# Design review: a minibinder against a Deinococci Fido domain protein

The target is a Fido domain-containing protein from Deinococci, and the sequence used here may be a single domain of it. The site consists of largely nonpolar helical surfaces bordered by loops that offer hydrogen-bonding groups.

Target sequence: MTFFWKVAALGYLIIQNHGFSDANKRTALLAMETTLQWNGQYPKWSQETKTLTMKLVGAGHLSLEGLRFALLAACGYNVDQYDDLKEL

Starting binder, 79 residues: GPKKFVVPDPDAKGGNPRYVVVEYEPLSEKEIEEAAKIIVEDLFPDLSKKNKKKAEKKVKKYIKKGQKQFEKELKKYNN

Computed backbone of the complex, before any changes:
């Protein structure tokens, strides 16, 4: 898996494999953002969007691909050209 | 109303499997539209109205796909 797939998988698995508590959502968000930052990626998204995205993942309402899409968008990539982002 | 599924407890310890009930209710079309709008307005503030609508359709597709995949996973343990 490429980098953004691995980051999305990390957050997704933390939420899905450790129950559905609010602590797991906060842990998943921290893990994803820390991993992004250590690799030179600085997501810019509001607290409202972070909360909504984590809630959607935790409630079974957002796919892994959808989470990766949100991470790419938050990091400033032009996701309208999705095929160009496959290597990220 | 919410659907109920019996699934293995991911936090089970002590070597004995435990099972929990998971309640799942897919979002309504209106809720999906509202969530997509919130996400797109934050992540793509500078897009034209036309391109925001295209982005909203993509987010809605990811939400619907996630709901189908999640329900399919829950059904694996039902019965």
């Amino acid at each position: 898996m490429t980098f953004f797939w691995k980051v999305a998988a990390l957050g997704y698995l933390i939420i899905q494999n450790h129950g559905f508590s609010d602590a797991n959502k906060r842990t998943a968000l921290l893990a994803m953002e820390t991993t992004l930052q250590w690799n030179g990626q600085y997501p810019k998204w509001s607290q409202e969007t972070k909360t909504l995205t984590m809630k959607l993942v935790g409630a079974g309402h957002l796919s892994l691909e959808g989470l990766r899409f949100a991470l790419l968008a938050a990091c400033g990539y032009n996701v309208d050209q999705y095929d160009d982002l496959k290597e990220l | 109303g919410p659907k109920k599924f019996v699934v293995p407890d991911p936090d089970a310890k002590g070597g004995n499997p435990r099972y929990v009930v998971v309640e799942y209710e897919p979002l309504s079309e209106k809720e999906i539209e509202e969530a997509a709008k919130i996400i797109v307005e934050d992540l793509f503030p500078d897009l034209s109205k036309k391109n925001k609508k295209k982005a909203e359709k993509k987010v809605k597709k990811y939400i619907k796909k996630g709901q189908k995949q999640f329900e399919k996973e829950l059904k694996k343990y039902n019965n």

The binder's first helix lies against target Thr49 and Leu52, and its second helix crosses target Ser63, Glu65 and Phe69. A binder strand and loop meet target Gly60 and His61.

The structures and binding outcomes described here all come from computation, and none has been measured. Each round mutates the parent sequence, meaning the best binder so far, and is judged against it. Target residues are always labelled as such; all others belong to the binder.

## The target's His61 and Ser46 loops

Round 1 changes tyrosine 24 to tryptophan and isoleucine 63 to proline. Tyr24 hydrogen-bonds to target His61 and the backbone of target Gly60, while Ile63 rests against that same histidine. The variant is predicted to bind worse, and it has no reliable placement on the target. Proline may disrupt the second helix, and tryptophan lacks tyrosine's hydroxyl, but the effects cannot be separated.

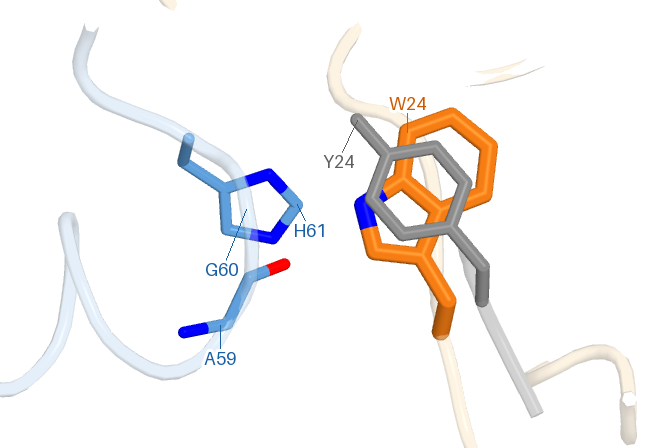
Tyrosine 24 to tryptophan, laid onto the parent's pose near target Ala59, Gly60 and His61, with the old side chain gray, the new one orange and target residues blue. Here and below, any dashes link polar atoms that lie close in one sampled model; the text counts only contacts that most of the models share.

Round 2 combines aspartate 42 to glutamate with isoleucine 63 to arginine. Asp42 hydrogen-bonds to target Ser46 and Thr49, including the serine's backbone, and Ile63 touches target His61. Predicted affinity decreases. No dependable complex emerges, perhaps because the longer glutamate overshoots its partners, although the arginine could also be responsible.

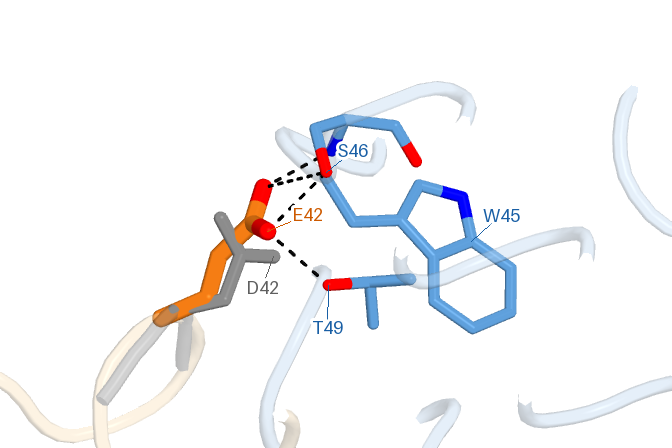
Aspartate 42 to glutamate, with target Trp45, Ser46 and Thr49.

## The binder's helices and their connecting loop

Round 3 mutates tyrosine 77 to leucine near the end of the second helix, where the tyrosine has no lasting contact with the target. The result is expected to be a stronger binder and becomes the parent sequence. Leu77 makes no consistent contact either, so the interface does not explain the gain. Leucine's greater tendency to form helices may contribute.

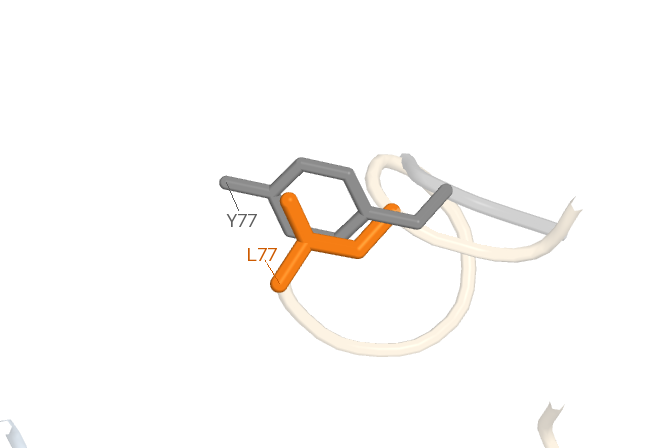
Tyrosine 77 to leucine, with no target residue close enough to draw.

In round 4, the mutations are alanine 35 to glycine and asparagine 51 to leucine. Ala35 sits against target Leu52, while Asn51 only grazes target Asp80. Predicted affinity decreases sharply, and the binder's position becomes uncertain. Glycine removes a contacting methyl group and tends to loosen helices, a plausible cause that this pair does not isolate.

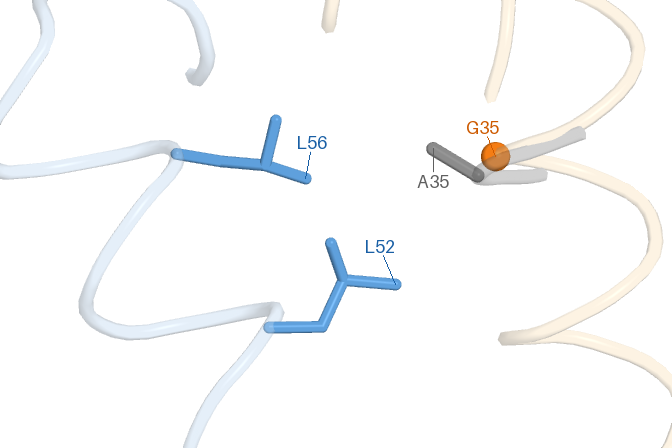
Alanine 35 to glycine, beside target Leu52 and Leu56.

Round 5 changes phenylalanine 44 to leucine and asparagine 51 to aspartate. From the connecting loop, Phe44 reaches target Phe69, Ala73 and Val79; Asn51 brushes target Asp80. This variant is predicted to bind better, and both mutations carry forward. Leu44 retains target Ala73 and Val79 but gives up target Phe69, while Asp51 brings a negative charge close to that of target Asp80. These contacts offer no clear explanation, though leucine may fit the nonpolar surface more easily.

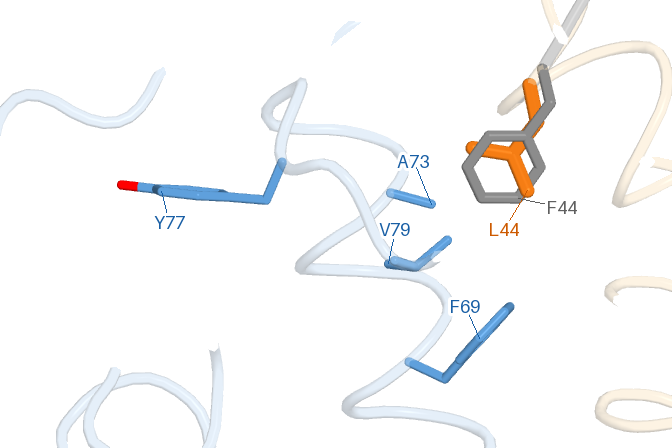
Phenylalanine 44 to leucine, among target Phe69, Ala73, Tyr77 and Val79.

## The target's helical face around Leu52 and Phe69

Round 6 changes leucine 43 to lysine. Leu43 nestles among target Trp45, Thr49, Ala70, Ala73 and Ala74. The variant is expected to be a much weaker binder. Its bound arrangement is unresolved, probably because this mostly nonpolar pocket cannot compensate a charged amine for the loss of surrounding water.

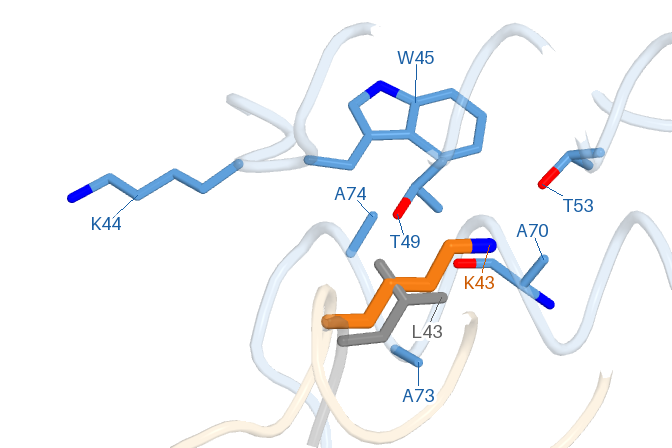
Leucine 43 to lysine, with target Trp45, Thr49, Ala70, Ala73 and Ala74.

Round 7 mutates lysine 58 to tyrosine. In the parent sequence, Lys58 lies along target Phe69 and hydrogen-bonds to the backbone of target Val79. A large decrease in predicted affinity follows. Tyr58 still touches target Phe69, but the hydrogen bond disappears and Ile38 loses contact with target Glu48. A rigid ring may fit poorly where a flexible chain lay, shifting the binder.

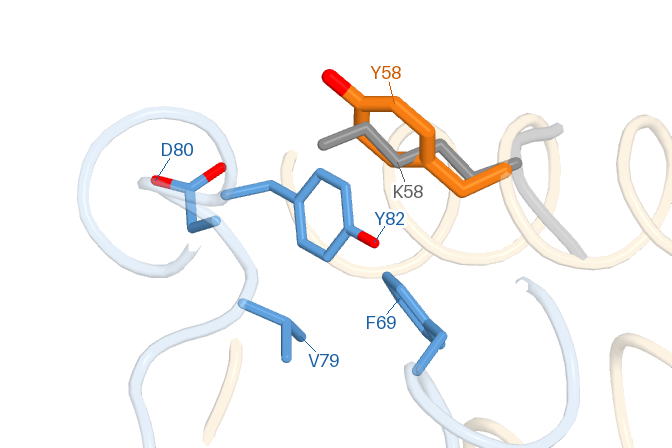
Lysine 58 to tyrosine, near target Phe69, Val79, Asp80 and Tyr82.

Round 8 pairs aspartate 42 to asparagine with tyrosine 62 to glutamate. Asp42 hydrogen-bonds to target Ser46 and Thr49. Tyr62 covers target Glu65, Gly66 and Phe69 while its backbone bonds to target Ser63. The pair is predicted to bind far worse. Asn42 loses the aspartate's hydrogen bonds. Glu62 keeps the backbone bonding and adds a side-chain bond to target Ser63, but it leaves target Phe69 and sits near the like charge of target Glu65. Lys58 trades its bond to target Val79 for a salt bridge with target Glu65. Either mutation could account for the decline.

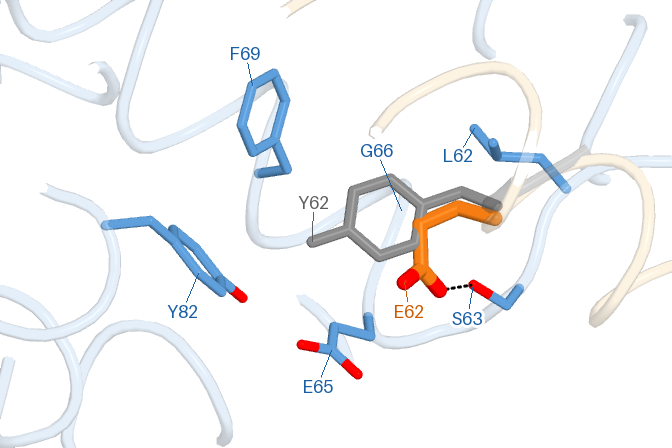
Tyrosine 62 to glutamate, with target Ser63, Glu65, Gly66 and Phe69.

Round 9 introduces alanine 35 to leucine and glutamine 69 to methionine. Ala35 contacts target Leu52, and Gln69 just reaches target Ser63. Predicted affinity decreases steeply. Leu35 still meets target Leu52, Met69 has no persistent partner, and Ile38 comes away from target Glu48. Taken with round 4, this suggests that alanine's size suits position 35, although both rounds include a second mutation.

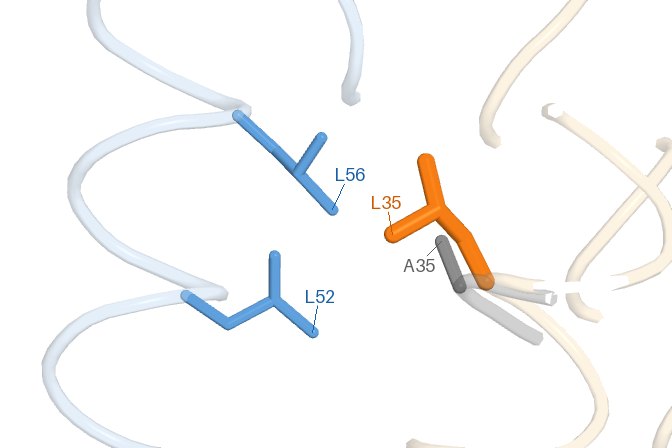
Alanine 35 to leucine, facing target Leu52 and Leu56.

Round 10 changes leucine 43 to tyrosine and valine 59 to isoleucine. Leu43 fills the pocket between target Trp45, Thr49 and the nearby alanines, while Val59 touches target Phe69. The expected result is a far weaker binder, with no trustworthy bound structure. Tyrosine is probably too bulky for the pocket, though Ile59 may share the blame.

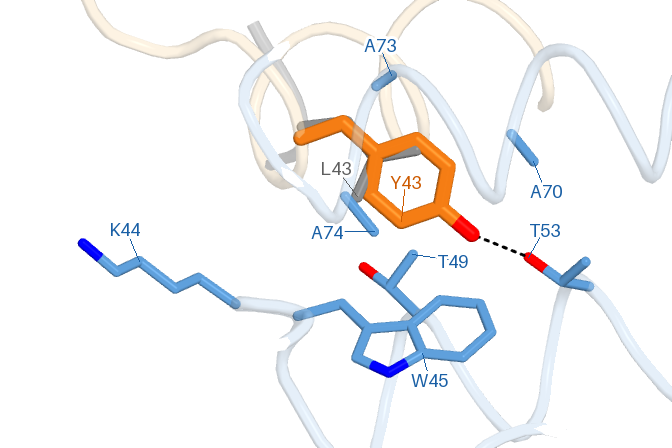
Leucine 43 to tyrosine, with target Trp45, Thr49, Thr53, Ala70, Ala73 and Ala74.

Round 11 combines valine 22 to leucine with isoleucine 38 to methionine. Val22 leans on target Phe20, and Ile38 on target Glu48 and Leu52. The variant is predicted to bind worse. Met38 keeps the same partners, whereas Leu22 only skims target Phe20. That looser contact, or the cost of ordering a flexible methionine, may be the cause.

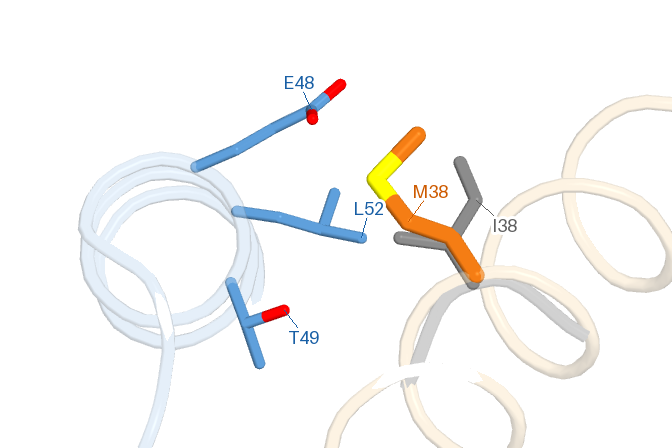
Isoleucine 38 to methionine, beside target Glu48, Thr49 and Leu52.

## The rim near target His61 and Ser63

Round 12 changes lysine 60 to glutamine and glutamine 69 to glutamate. Lys60 has no regular target partner, and Gln69 lightly touches target Ser63. Predicted affinity increases, so both mutations join the parent sequence. The new residues engage the target as little as the old ones did. Elsewhere, Phe70 picks up target Gln16 and Lys58 loses its bond to target Val79. Reduced repulsion within the lysine-rich second helix is a possible reason, but the contacts do not settle it.

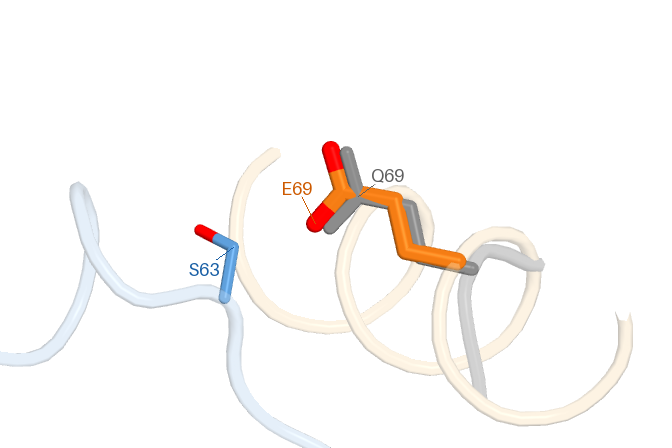
Glutamine 69 to glutamate, near target Ser63.

Round 13 mutates glutamate 25 to aspartate, at a loop position whose backbone hydrogen-bonds to target His61. This design is expected to be a weaker binder. That bond survives, but Tyr62 loses a backbone hydrogen bond to target Ser63, and the salt bridge from binder Lys65 to target Glu65 disappears. The shorter side chain may alter the loop and, indirectly, the seating of the second helix.

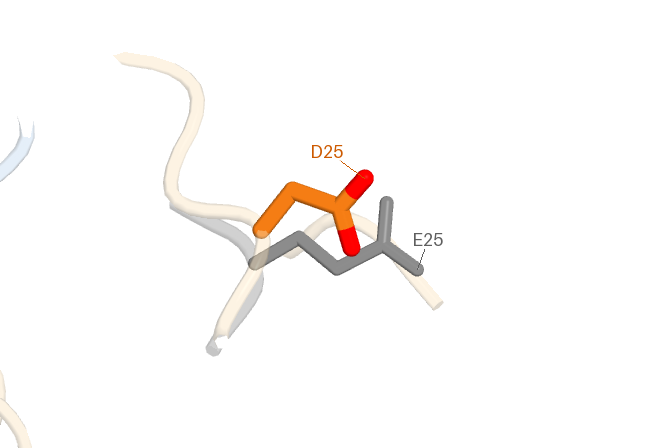
Glutamate 25 to aspartate, with no target residue near enough to be shown.

## The target's Ala73 pocket and Phe20 edge

Round 14 changes leucine 43 to glutamate, within the pocket formed by target Trp45, Thr49, Ala70, Ala73 and Ala74. The variant is predicted to bind much worse. Glu43 nevertheless keeps all those neighbours and adds a hydrogen bond to the backbone of target Ala74, while Lys58 regains its bond to target Val79. Burying a charge probably costs more than these bonds return, consistent with the lysine result at this position.

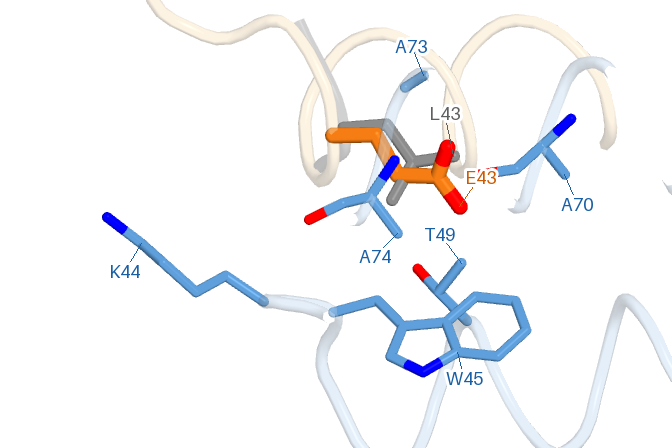
Leucine 43 to glutamate, among target Trp45, Thr49, Ala70, Ala73 and Ala74.

Round 15 changes phenylalanine 70 to lysine. The ring rests against target Gln16, Phe20 and Gly60. The mutant is expected to be a stronger binder, and Lys70 is carried forward. Only the contact with target Gly60 remains, so added packing cannot explain the gain. Lysine may be better suited to a helical position that is partly exposed to water.

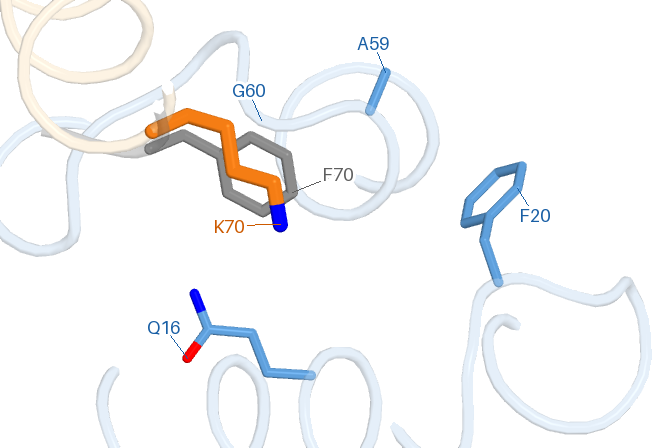
Phenylalanine 70 to lysine, with target Gln16, Phe20, Ala59 and Gly60.

## The target's flanking loops and Phe69

Round 16 mutates aspartate 42 to valine, replacing the side chain that hydrogen-bonds to target Ser46 and Thr49. Predicted affinity decreases greatly, and the binder cannot be placed with confidence. Valine's side chain accepts no hydrogen bonds. Together with the paired glutamate and asparagine variants, this single mutation suggests that both the charge and the short reach of aspartate matter.

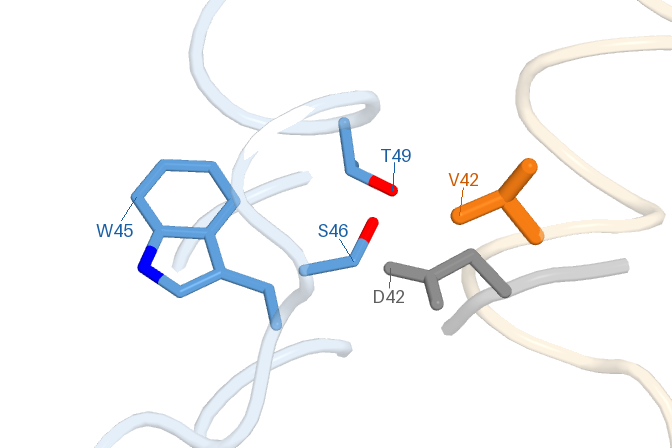
Aspartate 42 to valine, beside target Trp45, Ser46 and Thr49.

Round 17 pairs leucine 27 to glycine with valine 59 to isoleucine. Leu27 lies against target His61, and Val59 against target Phe69. The combination is predicted to bind far worse. Gly27 scarcely reaches the histidine, while Ile59 retains its contact. Lost packing and a more flexible loop are plausible causes, but an effect of Ile59 cannot be excluded.

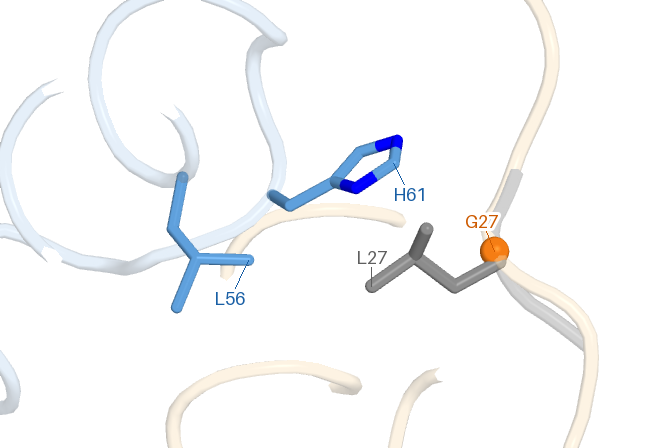
Leucine 27 to glycine, near target Leu56 and His61.

Round 18 combines valine 59 to isoleucine with tyrosine 62 to valine. Both original residues touch target Phe69, and Tyr62 also engages target Ser63, Glu65 and Gly66. A much weaker binder is expected, and no convincing complex forms in the prediction. Valine probably cannot cover the surface that the ring spans. Ile59 is never tested alone, however, so its share remains unknown.

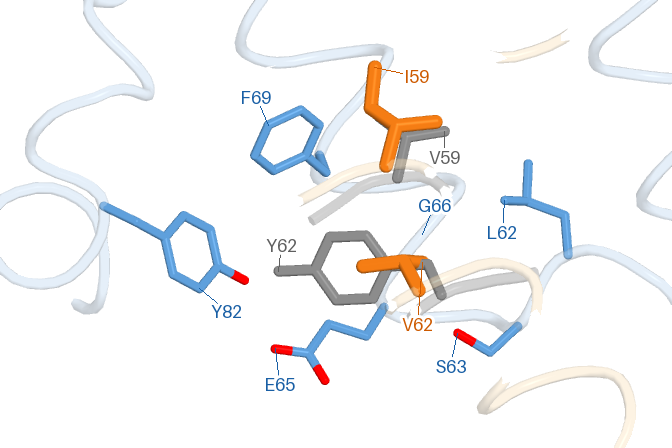
Tyrosine 62 to valine and valine 59 to isoleucine, with target Ser63, Glu65, Gly66 and Phe69.

## The whole interface

The best design comes from round 15 and is predicted to bind far better than the starting binder, with a confidently modelled interface. It carries phenylalanine 44 to leucine, asparagine 51 to aspartate, lysine 60 to glutamine, glutamine 69 to glutamate, phenylalanine 70 to lysine and tyrosine 77 to leucine.

Final sequence: GPKKFVVPDPDAKGGNPRYVVVEYEPLSEKEIEEAAKIIVEDLLPDLSKKDKKKAEKKVQKYIKKGQKEKEKELKKLNN

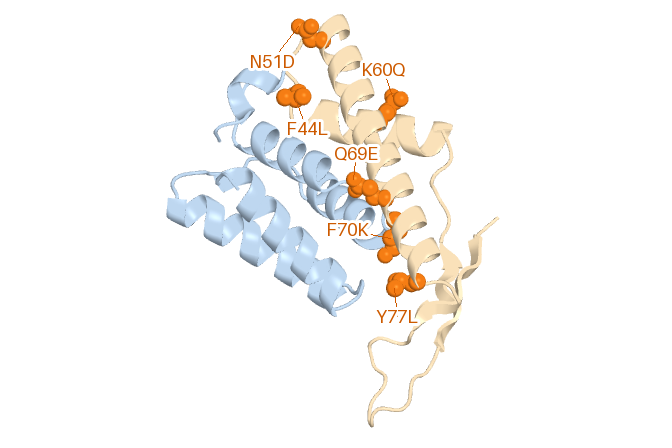
The final complex, with the target pale blue, the binder pale orange and side chains that differ from the start as orange spheres.

The predictions most clearly favor a medium-sized aliphatic side chain, Leu43, in the target's alanine-lined pocket, and a short carboxylate, Asp42, against target Ser46 and Thr49. Single mutations also favor flexible Lys58 over tyrosine beside target Phe69, and Glu25 over aspartate. Paired mutations give less certain support for small Ala35 against target Leu52, aromatic Tyr62 and compact Val59 on target Phe69, and Tyr24 and Leu27 around target His61.

The predictions disfavor charge at position 43 and, more tentatively, extra bulk at positions 35 and 43, an acid beside target Glu65, and glycine or proline within the helices. They favor keeping the central contacts intact while varying the connecting loop and the more peripheral positions of the second helix.